A nanobody against the molybdopterin synthase sulfur carrier subunit

The surface this nanobody covers is a loop of mostly polar residues around a methionine, with a hydrophobic patch of strand and a short stretch near the C-terminus beside it. It belongs to the molybdopterin synthase sulfur carrier subunit from Gammaproteobacteria.

Target sequence: MTIKLCFFARFREKLAINEESYTLESTTCTVEQLLMQLAARGEVWSSLFDGSQNVLVAINQNMATLTSSVSDGDEVAFFPPVTGG

Starting nanobody: QVQLQESGGGLVAAGGSLRLSCAASGNIDSIWLMGWYRQAPGKERELVASILFDGSTNYADSVKGRFTISRDNAKNTVYLAMASLKPEDTAVYYCAAKNLTLREYLRGDYAGADYWGQGTQVTVSS

Co-folded model of the target and the binder:
Amino acid sequence: MTIKLCFFARFREKLAINEESYTLESTTCTVEQLLMQLAARGEVWSSLFDGSQNVLVAINQNMATLTSSVSDGDEVAFFPPVTGG
Amino acid sequence: QVQLQESGGGLVAAGGSLRLSCAASGNIDSIWLMGWYRQAPGKERELVASILFDGSTNYADSVKGRFTISRDNAKNTVYLAMASLKPEDTAVYYCAAKNLTLREYLRGDYAGADYWGQGTQVTVSS
Repeated sequence: MTIKLCFFARFREKLAINEESYTLESTTCTVEQLLMQLAARGEVWSSLFDGSQNVLVAINQNMATLTSSVSDGDEVAFFPPVTGG
Repeated sequence: QVQLQESGGGLVAAGGSLRLSCAASGNIDSIWLMGWYRQAPGKERELVASILFDGSTNYADSVKGRFTISRDNAKNTVYLAMASLKPEDTAVYYCAAKNLTLREYLRGDYAGADYWGQGTQVTVSS
């Protein structure tokens, strides 16, 4: 499957990219599995997605959980929690 | 395709306690916001408490310090622990769930719900 990754705030800044077309051979993928695959890229990706930082995910403009499924053609956004309040 | 099943309502004396439960089933993976509303006879349905998937909570002023909302993500269940109950708390309590959009999350706009339970009666006698 092919999905669009979108990076915001500190993720966009540290990666120096705002979006990426991402291709998976699998037909099934959860948000948690996707995060692990991105962290496996090493370097900056590991520091952002290895679980040491809070990452929120939205799929097609809707907030997602770690168990949410990603489907072919989805847009998946990555951003930090809104802090302070 | 989300189903919400409430339980735990009933009759209780003023000053007493009840614990409401709401189990969610169906396509629940995108449910970020869950909560409780209540509606007394002749009044509009009002938010009582809400909880985000990340554990952040919000309470109506009338219930702060007396009610506690919690969430068990493994069971897809939200709870409302109600203590120091007053006759004014008498209402039908509705479980609510919402697919929260990114925009709503960023704005902190959590009004409304996409799915409702059937309601459970809570009656507080004086």

Residues are numbered sequentially along each chain, not by an antibody scheme. All structures and outcomes here are computed predictions, untested by experiment.

At the start, the binder's CDR3 pairs backbone to backbone with the target loop at Gln61 and Met63. CDR1 lies farther along that loop, reaching Ser68, and CDR2 rests on Thr65. Binder Trp32 and Tyr105 cover target Leu56 and Met63. Each round makes substitutions in the best design so far.

1. Do p.Phe53His and p.Asn99Tyr affect how the binder binds the target? They seem to: predicted binding improves, and both are kept. In CDR2, His53 rests on target Thr65 as phenylalanine did, while CDR3 position 99 makes no lasting contact before or after. Elsewhere, binder Asp29 now leans on target Thr67, and binder Ser30 hydrogen-bonds to target Ser68. CDR1 may sit better, though neither substitution can be credited alone.

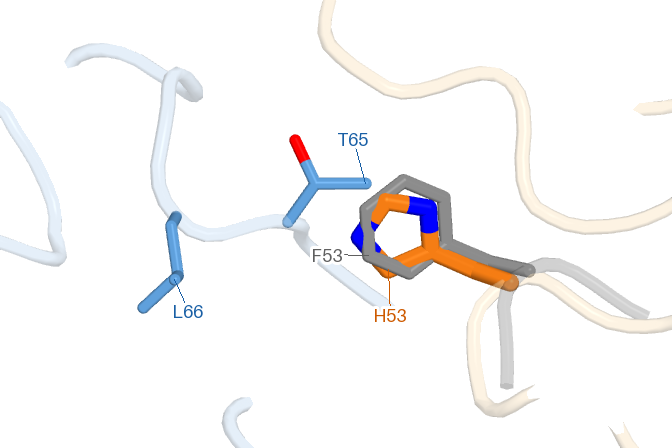
Close-up of p.Phe53His beside target Thr65 and Leu66, with the old side chain gray, the new one orange and target residues blue. These views use one predicted model apiece and draw its polar contacts as dashes; the text follows the consensus of the predictions, so the two can differ.

2. Does the variant with p.Ser30Ile and p.Thr101Ile bind less or more avidly than the best design so far? Much less avidly, by prediction, and it cannot be placed reliably on the target. Ser30 in CDR1 hydrogen-bonded to target Ser68, while Thr101 in CDR3 only grazed target Gln61, Asn62 and Met63. Each isoleucine replaces a hydroxyl with hydrocarbon bulk, which may suit this largely polar loop poorly.

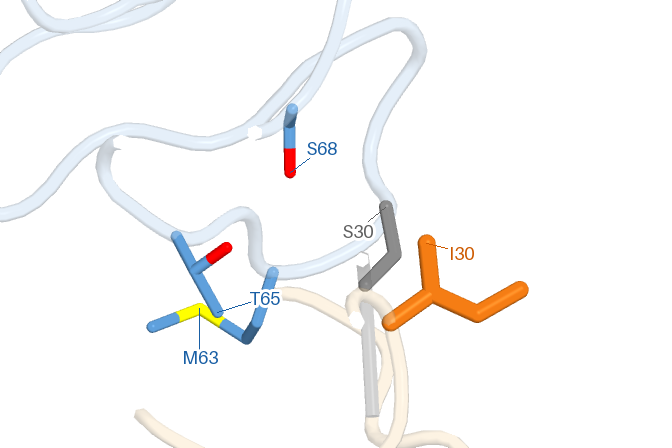
Close-up of p.Ser30Ile with target Met63, Thr65 and Ser68.

3. How would p.Leu100Phe with p.Thr101Ile change engagement with the target? Modelled engagement weakens sharply, leaving no trustworthy binding position. Binder Leu100 lay against target Met63 and shared a backbone hydrogen bond with it, a pairing that a rigid ring might disturb. However, the isoleucine beside target Gln61 to Met63 also appeared in round 2 and could explain both losses.

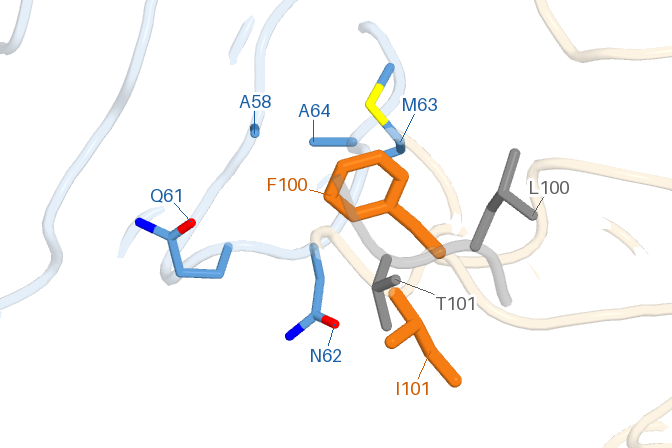
Close-up of p.Leu100Phe and p.Thr101Ile, laid onto the earlier design's pose, with target Ala58 and Gln61 to Ala64.

4. Would ordering p.Ile31Met with p.Leu106Pro give me a better binder? No, a far worse one is predicted, with its placement uncertain. Ile31 in CDR1 only brushed target Thr65, and Leu106 in CDR3 only brushed target Val82, so lost contacts explain little. Proline restricts the backbone and might distort the loop beside binder Tyr105.

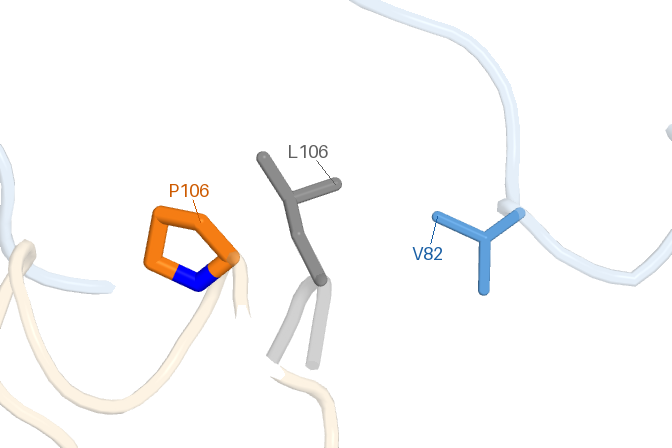
Close-up of p.Leu106Pro, laid onto the earlier design's pose, with target Val82.

5. Do p.Leu100Arg and p.Leu102Ile tend to improve or spoil binding? In the prediction they spoil it badly, and no dependable complex forms. Both CDR3 leucines made backbone hydrogen bonds to the target, Leu100 with Met63 and Leu102 with Gln61, and Leu102 also touched target Phe79. A charge against the methionine seems a likelier problem than the conservative isoleucine, but the two are not separated.

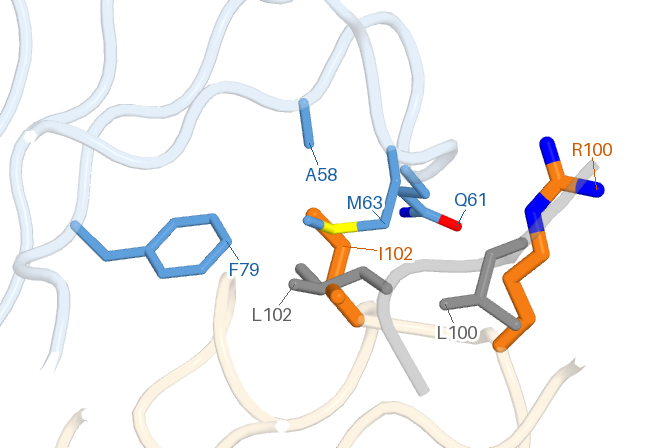
Close-up of p.Leu102Ile and p.Leu100Arg with target Ala58, Gln61, Met63 and Phe79.

6. What is the effect of p.Asp29Thr with p.His53Leu on predicted binding? Negative. In CDR1, Asp29 touched and hydrogen-bonded to target Thr67, whereas Thr29 makes only a bond from its backbone to target Thr65. In CDR2, Leu53 still rests on that Thr65. Losing a carboxylate well suited to a threonine hydroxyl may be the cost, as may losing the ring at 53.

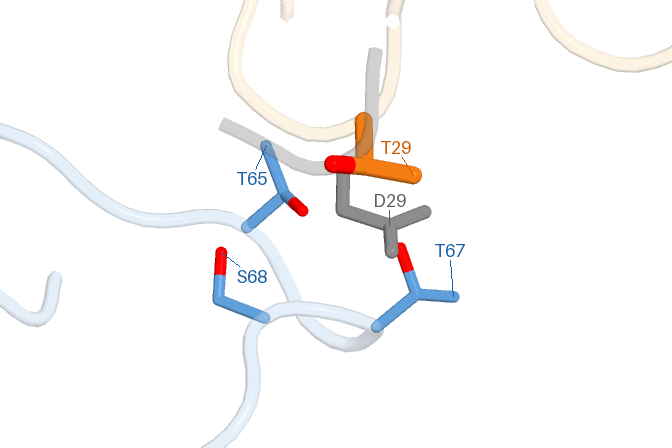
Close-up of p.Asp29Thr with target Thr65, Thr67 and Ser68.

7. Is binding affected by p.Ser30Gly together with p.Leu102Val? It appears so: computed binding improves, and both are carried forward. Binder Gly30 gives up serine's hydrogen bond to target Ser68 and just skims that residue, Met63 and Thr65. Binder Val102 keeps the backbone bond and side-chain contact with target Gln61 but no longer reaches Phe79. Fewer contacts do not explain a gain; perhaps smaller residues let the loops settle more comfortably.

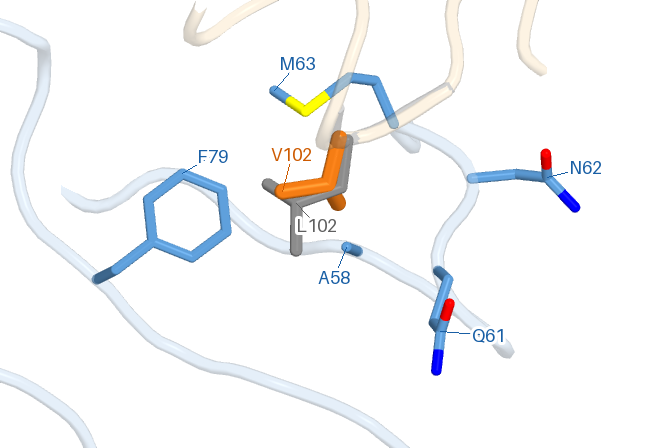
Close-up of p.Leu102Val with target Ala58, Gln61, Asn62, Met63 and Phe79.

8. Is a variant carrying p.Asp29Thr and p.Leu100Asp expected to bind less or more avidly? Far less avidly, and where it would sit is unclear. Binder Asp29 hydrogen-bonded to target Thr67 and lay against it and Ser68. Binder Leu100 covered target Met63, where a carboxylate would probably be costly to bury. The same threonine came with a milder loss in round 6, which casts suspicion on position 100.

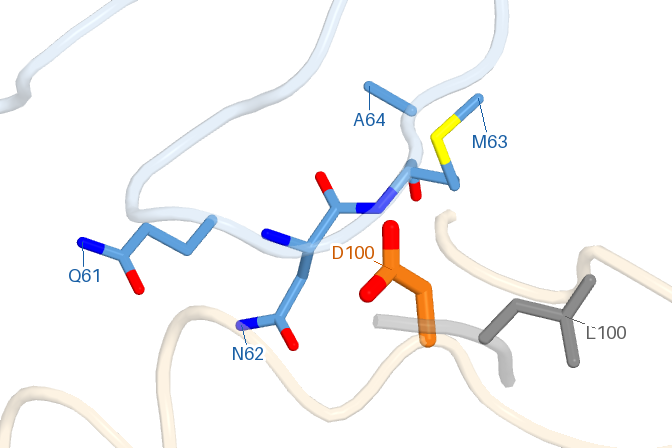
Close-up of p.Leu100Asp, laid onto the earlier design's pose, with target Gln61 to Ala64.

9. What would p.Trp32Ser with p.Val102Leu do to engagement? It weakens greatly in the model, which finds no convincing placement. Trp32 in CDR1 spanned target Leu56, Met63 and Ala64 and hydrogen-bonded to the Ala64 backbone, a reach serine cannot match. Position 102, beside target Gln61, merely returns to a leucine that earlier designs accommodated, so losing tryptophan is the likelier cause.

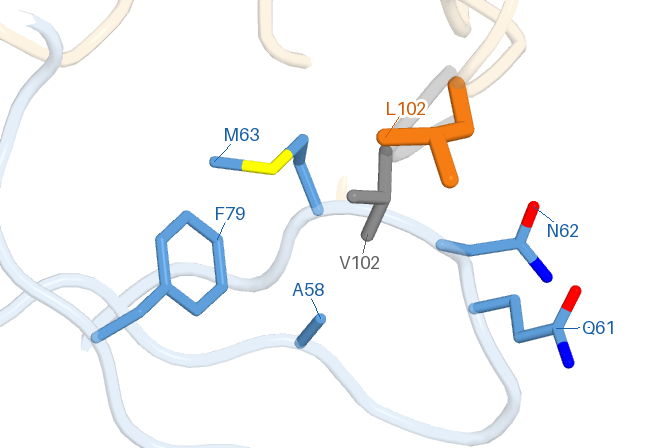
Close-up of p.Val102Leu, laid onto the earlier design's pose, with target Ala58, Gln61, Asn62, Met63 and Phe79.

10. Would I get a better binder by ordering p.Trp32Gln with p.Leu106Ile? No, it is expected to be much worse, with no settled position on the target. Glutamine at binder position 32 could in principle donate a hydrogen bond to target Ala64, but it lacks the broad ring that covered Leu56 and Met63. That probably matters more than reshaping binder Leu106, which hardly reached target Val82.

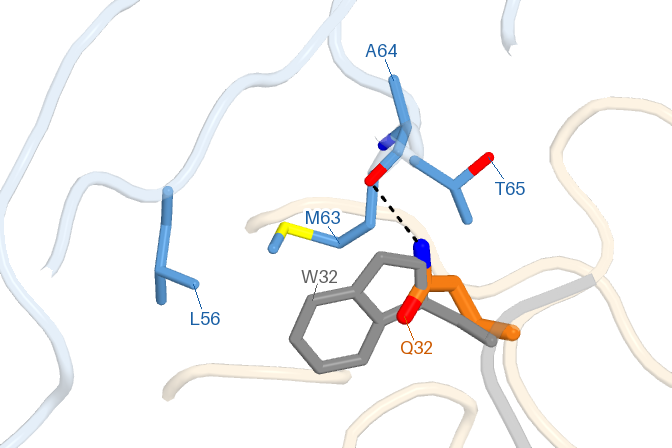
Close-up of p.Trp32Gln with target Leu56, Met63, Ala64 and Thr65.

11. Would p.Trp32Leu and p.Tyr105Ile improve binding or spoil it? They are predicted to spoil it severely, leaving the arrangement in doubt. Like binder Trp32, Tyr105 in CDR3 covered target Leu56 and Met63; it also touched Phe79 and Val82 and hydrogen-bonded to the Val82 backbone. The replacements are hydrophobic but smaller, with no side-chain hydrogen bond donor, suggesting that greasiness alone is insufficient here.

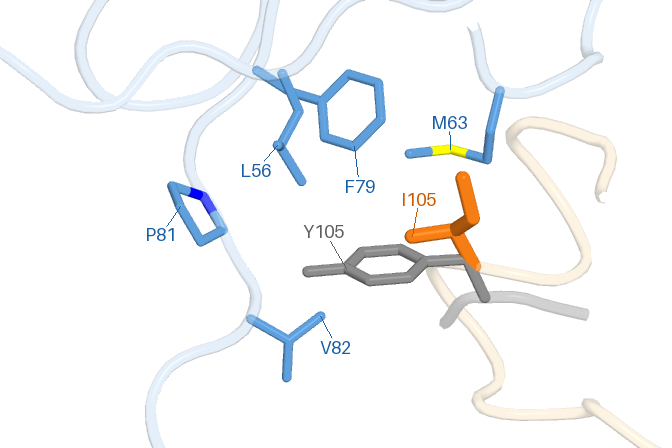
Close-up of p.Tyr105Ile, laid onto the earlier design's pose, with target Leu56, Met63, Phe79, Pro81 and Val82.

12. What is the computed effect of p.His53Tyr with p.Ser56Asp? Positive. Both CDR2 substitutions join the best design so far. Tyr53 stays against target Thr65 and adds a hydrogen bond to the target's Leu66 backbone, while binder Gly30 gains a backbone bond to Thr65. Binder position 56 has no persistent contact as either residue. Tyrosine's far-reaching hydroxyl is a plausible cause, though not tested alone.

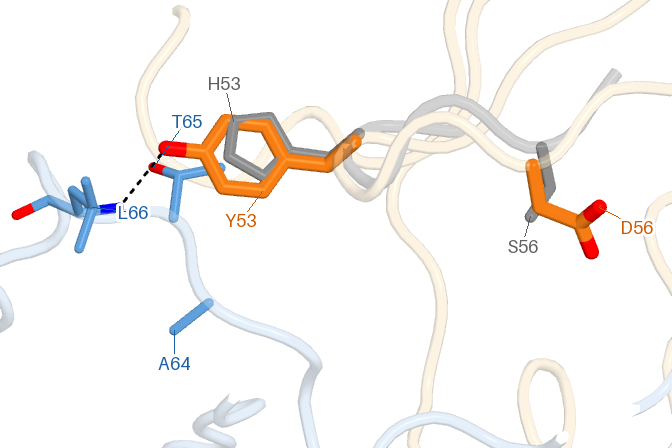
Close-up of p.His53Tyr and p.Ser56Asp with target Ala64, Thr65 and Leu66.

13. Do p.Gly30Asn and p.Ile31Arg make a difference to binding? They seem to: modelled binding weakens drastically, and the binder cannot be positioned with confidence. In CDR1, the Gly30 backbone hydrogen-bonded to target Thr65, which Ile31 touched lightly. Asparagine may crowd that close approach, or the long, charged arginine may unsettle the loop next to binder Trp32.

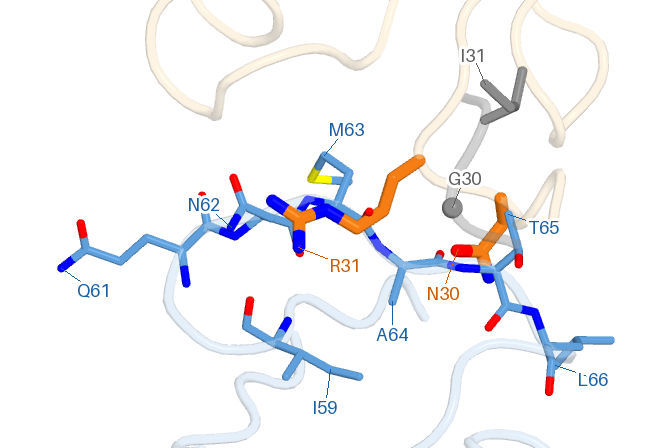
Close-up of p.Gly30Asn and p.Ile31Arg, laid onto the earlier design's pose, with target Ile59 and Gln61 to Leu66.

14. With p.Trp32Thr and p.Leu100Gly, does the nanobody bind less or more avidly? Much less avidly, according to a prediction that yields no reliable complex. Both original side chains lay on target Met63, and tryptophan also engaged target Leu56 and Ala64. Threonine and glycine would leave much of this patch uncovered, and glycine's flexibility might loosen the backbone pairing with Met63.

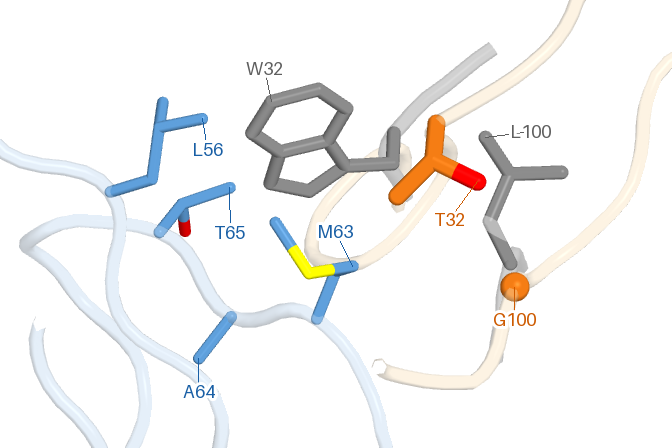
Close-up of p.Trp32Thr and p.Leu100Gly with target Leu56, Met63, Ala64 and Thr65.

15. How does engagement change with p.Tyr53Asp and p.Leu106Ala? It is predicted to weaken greatly, with no clear binding position. Aspartate at binder position 53 lacks the ring that rested on target Thr65 and is probably too short to reach the Leu66 backbone. Binder Leu106 only grazed target Val82, but it might support CDR3 in a way alanine cannot.

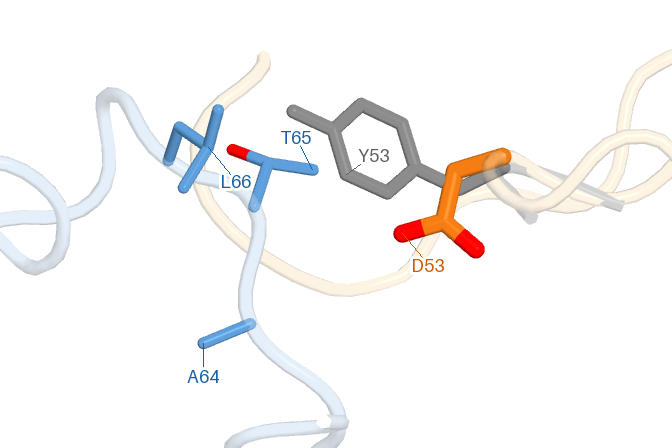
Close-up of p.Tyr53Asp, laid onto the earlier design's pose, with target Ala64, Thr65 and Leu66.

16. Would ordering p.Gly30Arg with p.Val102Pro get me a better binder? No, a far worse one by prediction. Binder Arg30 lies against target Ile59 and loses glycine's bond to Thr65. Binder Asp29 trades target Thr67 for backbone bonds to Thr65 and Ser68. Binder Pro102 adds target Ala58 and Phe79 to valine's contacts with Gln61 and Met63, and binder Tyr105 reaches target Pro81. Yet the backbone bond with Gln61 disappears, presumably because proline has no amide hydrogen. The extra packing apparently cannot offset these disruptions.

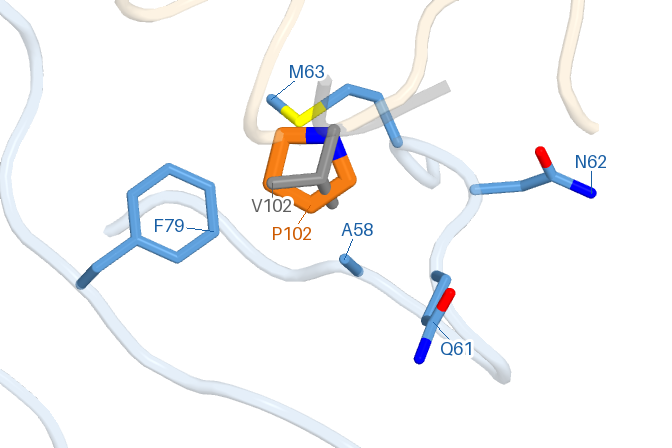
Close-up of p.Val102Pro with target Ala58, Gln61, Asn62, Met63 and Phe79.

The best design overall comes from round 12 and carries p.Ser30Gly, p.Phe53Tyr, p.Ser56Asp, p.Asn99Tyr and p.Leu102Val. Its interface is modelled with confidence, and its predicted binding is far better than that of the starting nanobody.

Final nanobody: QVQLQESGGGLVAAGGSLRLSCAASGNIDGIWLMGWYRQAPGKERELVASILYDGDTNYADSVKGRFTISRDNAKNTVYLAMASLKPEDTAVYYCAAKYLTVREYLRGDYAGADYWGQGTQVTVSS

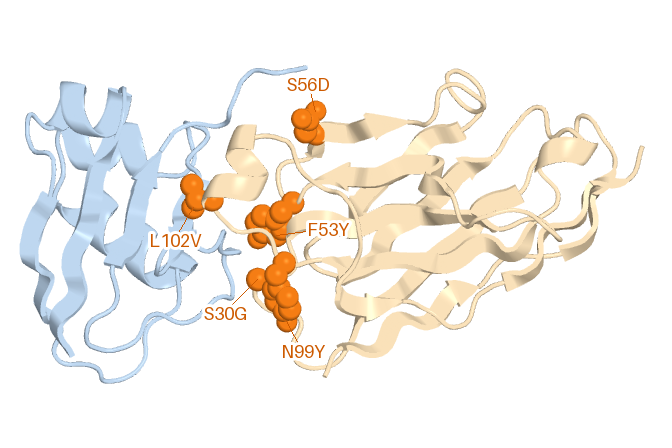
The whole final complex, with the target pale blue, the binder pale orange and side chains that differ from the start as orange spheres.

What does this target want from a binder? The predictions favor covering target Leu56 and Met63 with large aromatics that also hydrogen-bond to the target backbone: Trp32 to Ala64, and Tyr105 to Val82. They favor CDR3 backbone pairing with target Met63 and Gln61, through leucine at binder position 100 and a modest aliphatic residue such as valine at 102. Farther along the target loop, they favor binder Asp29 against Thr67, a tiny residue at 30 beside Thr65, and Tyr53 reaching the Leu66 backbone.

Because substitutions came in pairs, the cautions are inferences. On the binder, the predictions argue against shrinking Trp32 or Tyr105, placing charge, a ring or glycine at 100, putting proline at 102, enlarging position 30 and removing the ring at 53. Every variant altering binder Ile31, Thr101 or Leu106 also fared badly, so a light contact should not be taken to mean that a position is free to change.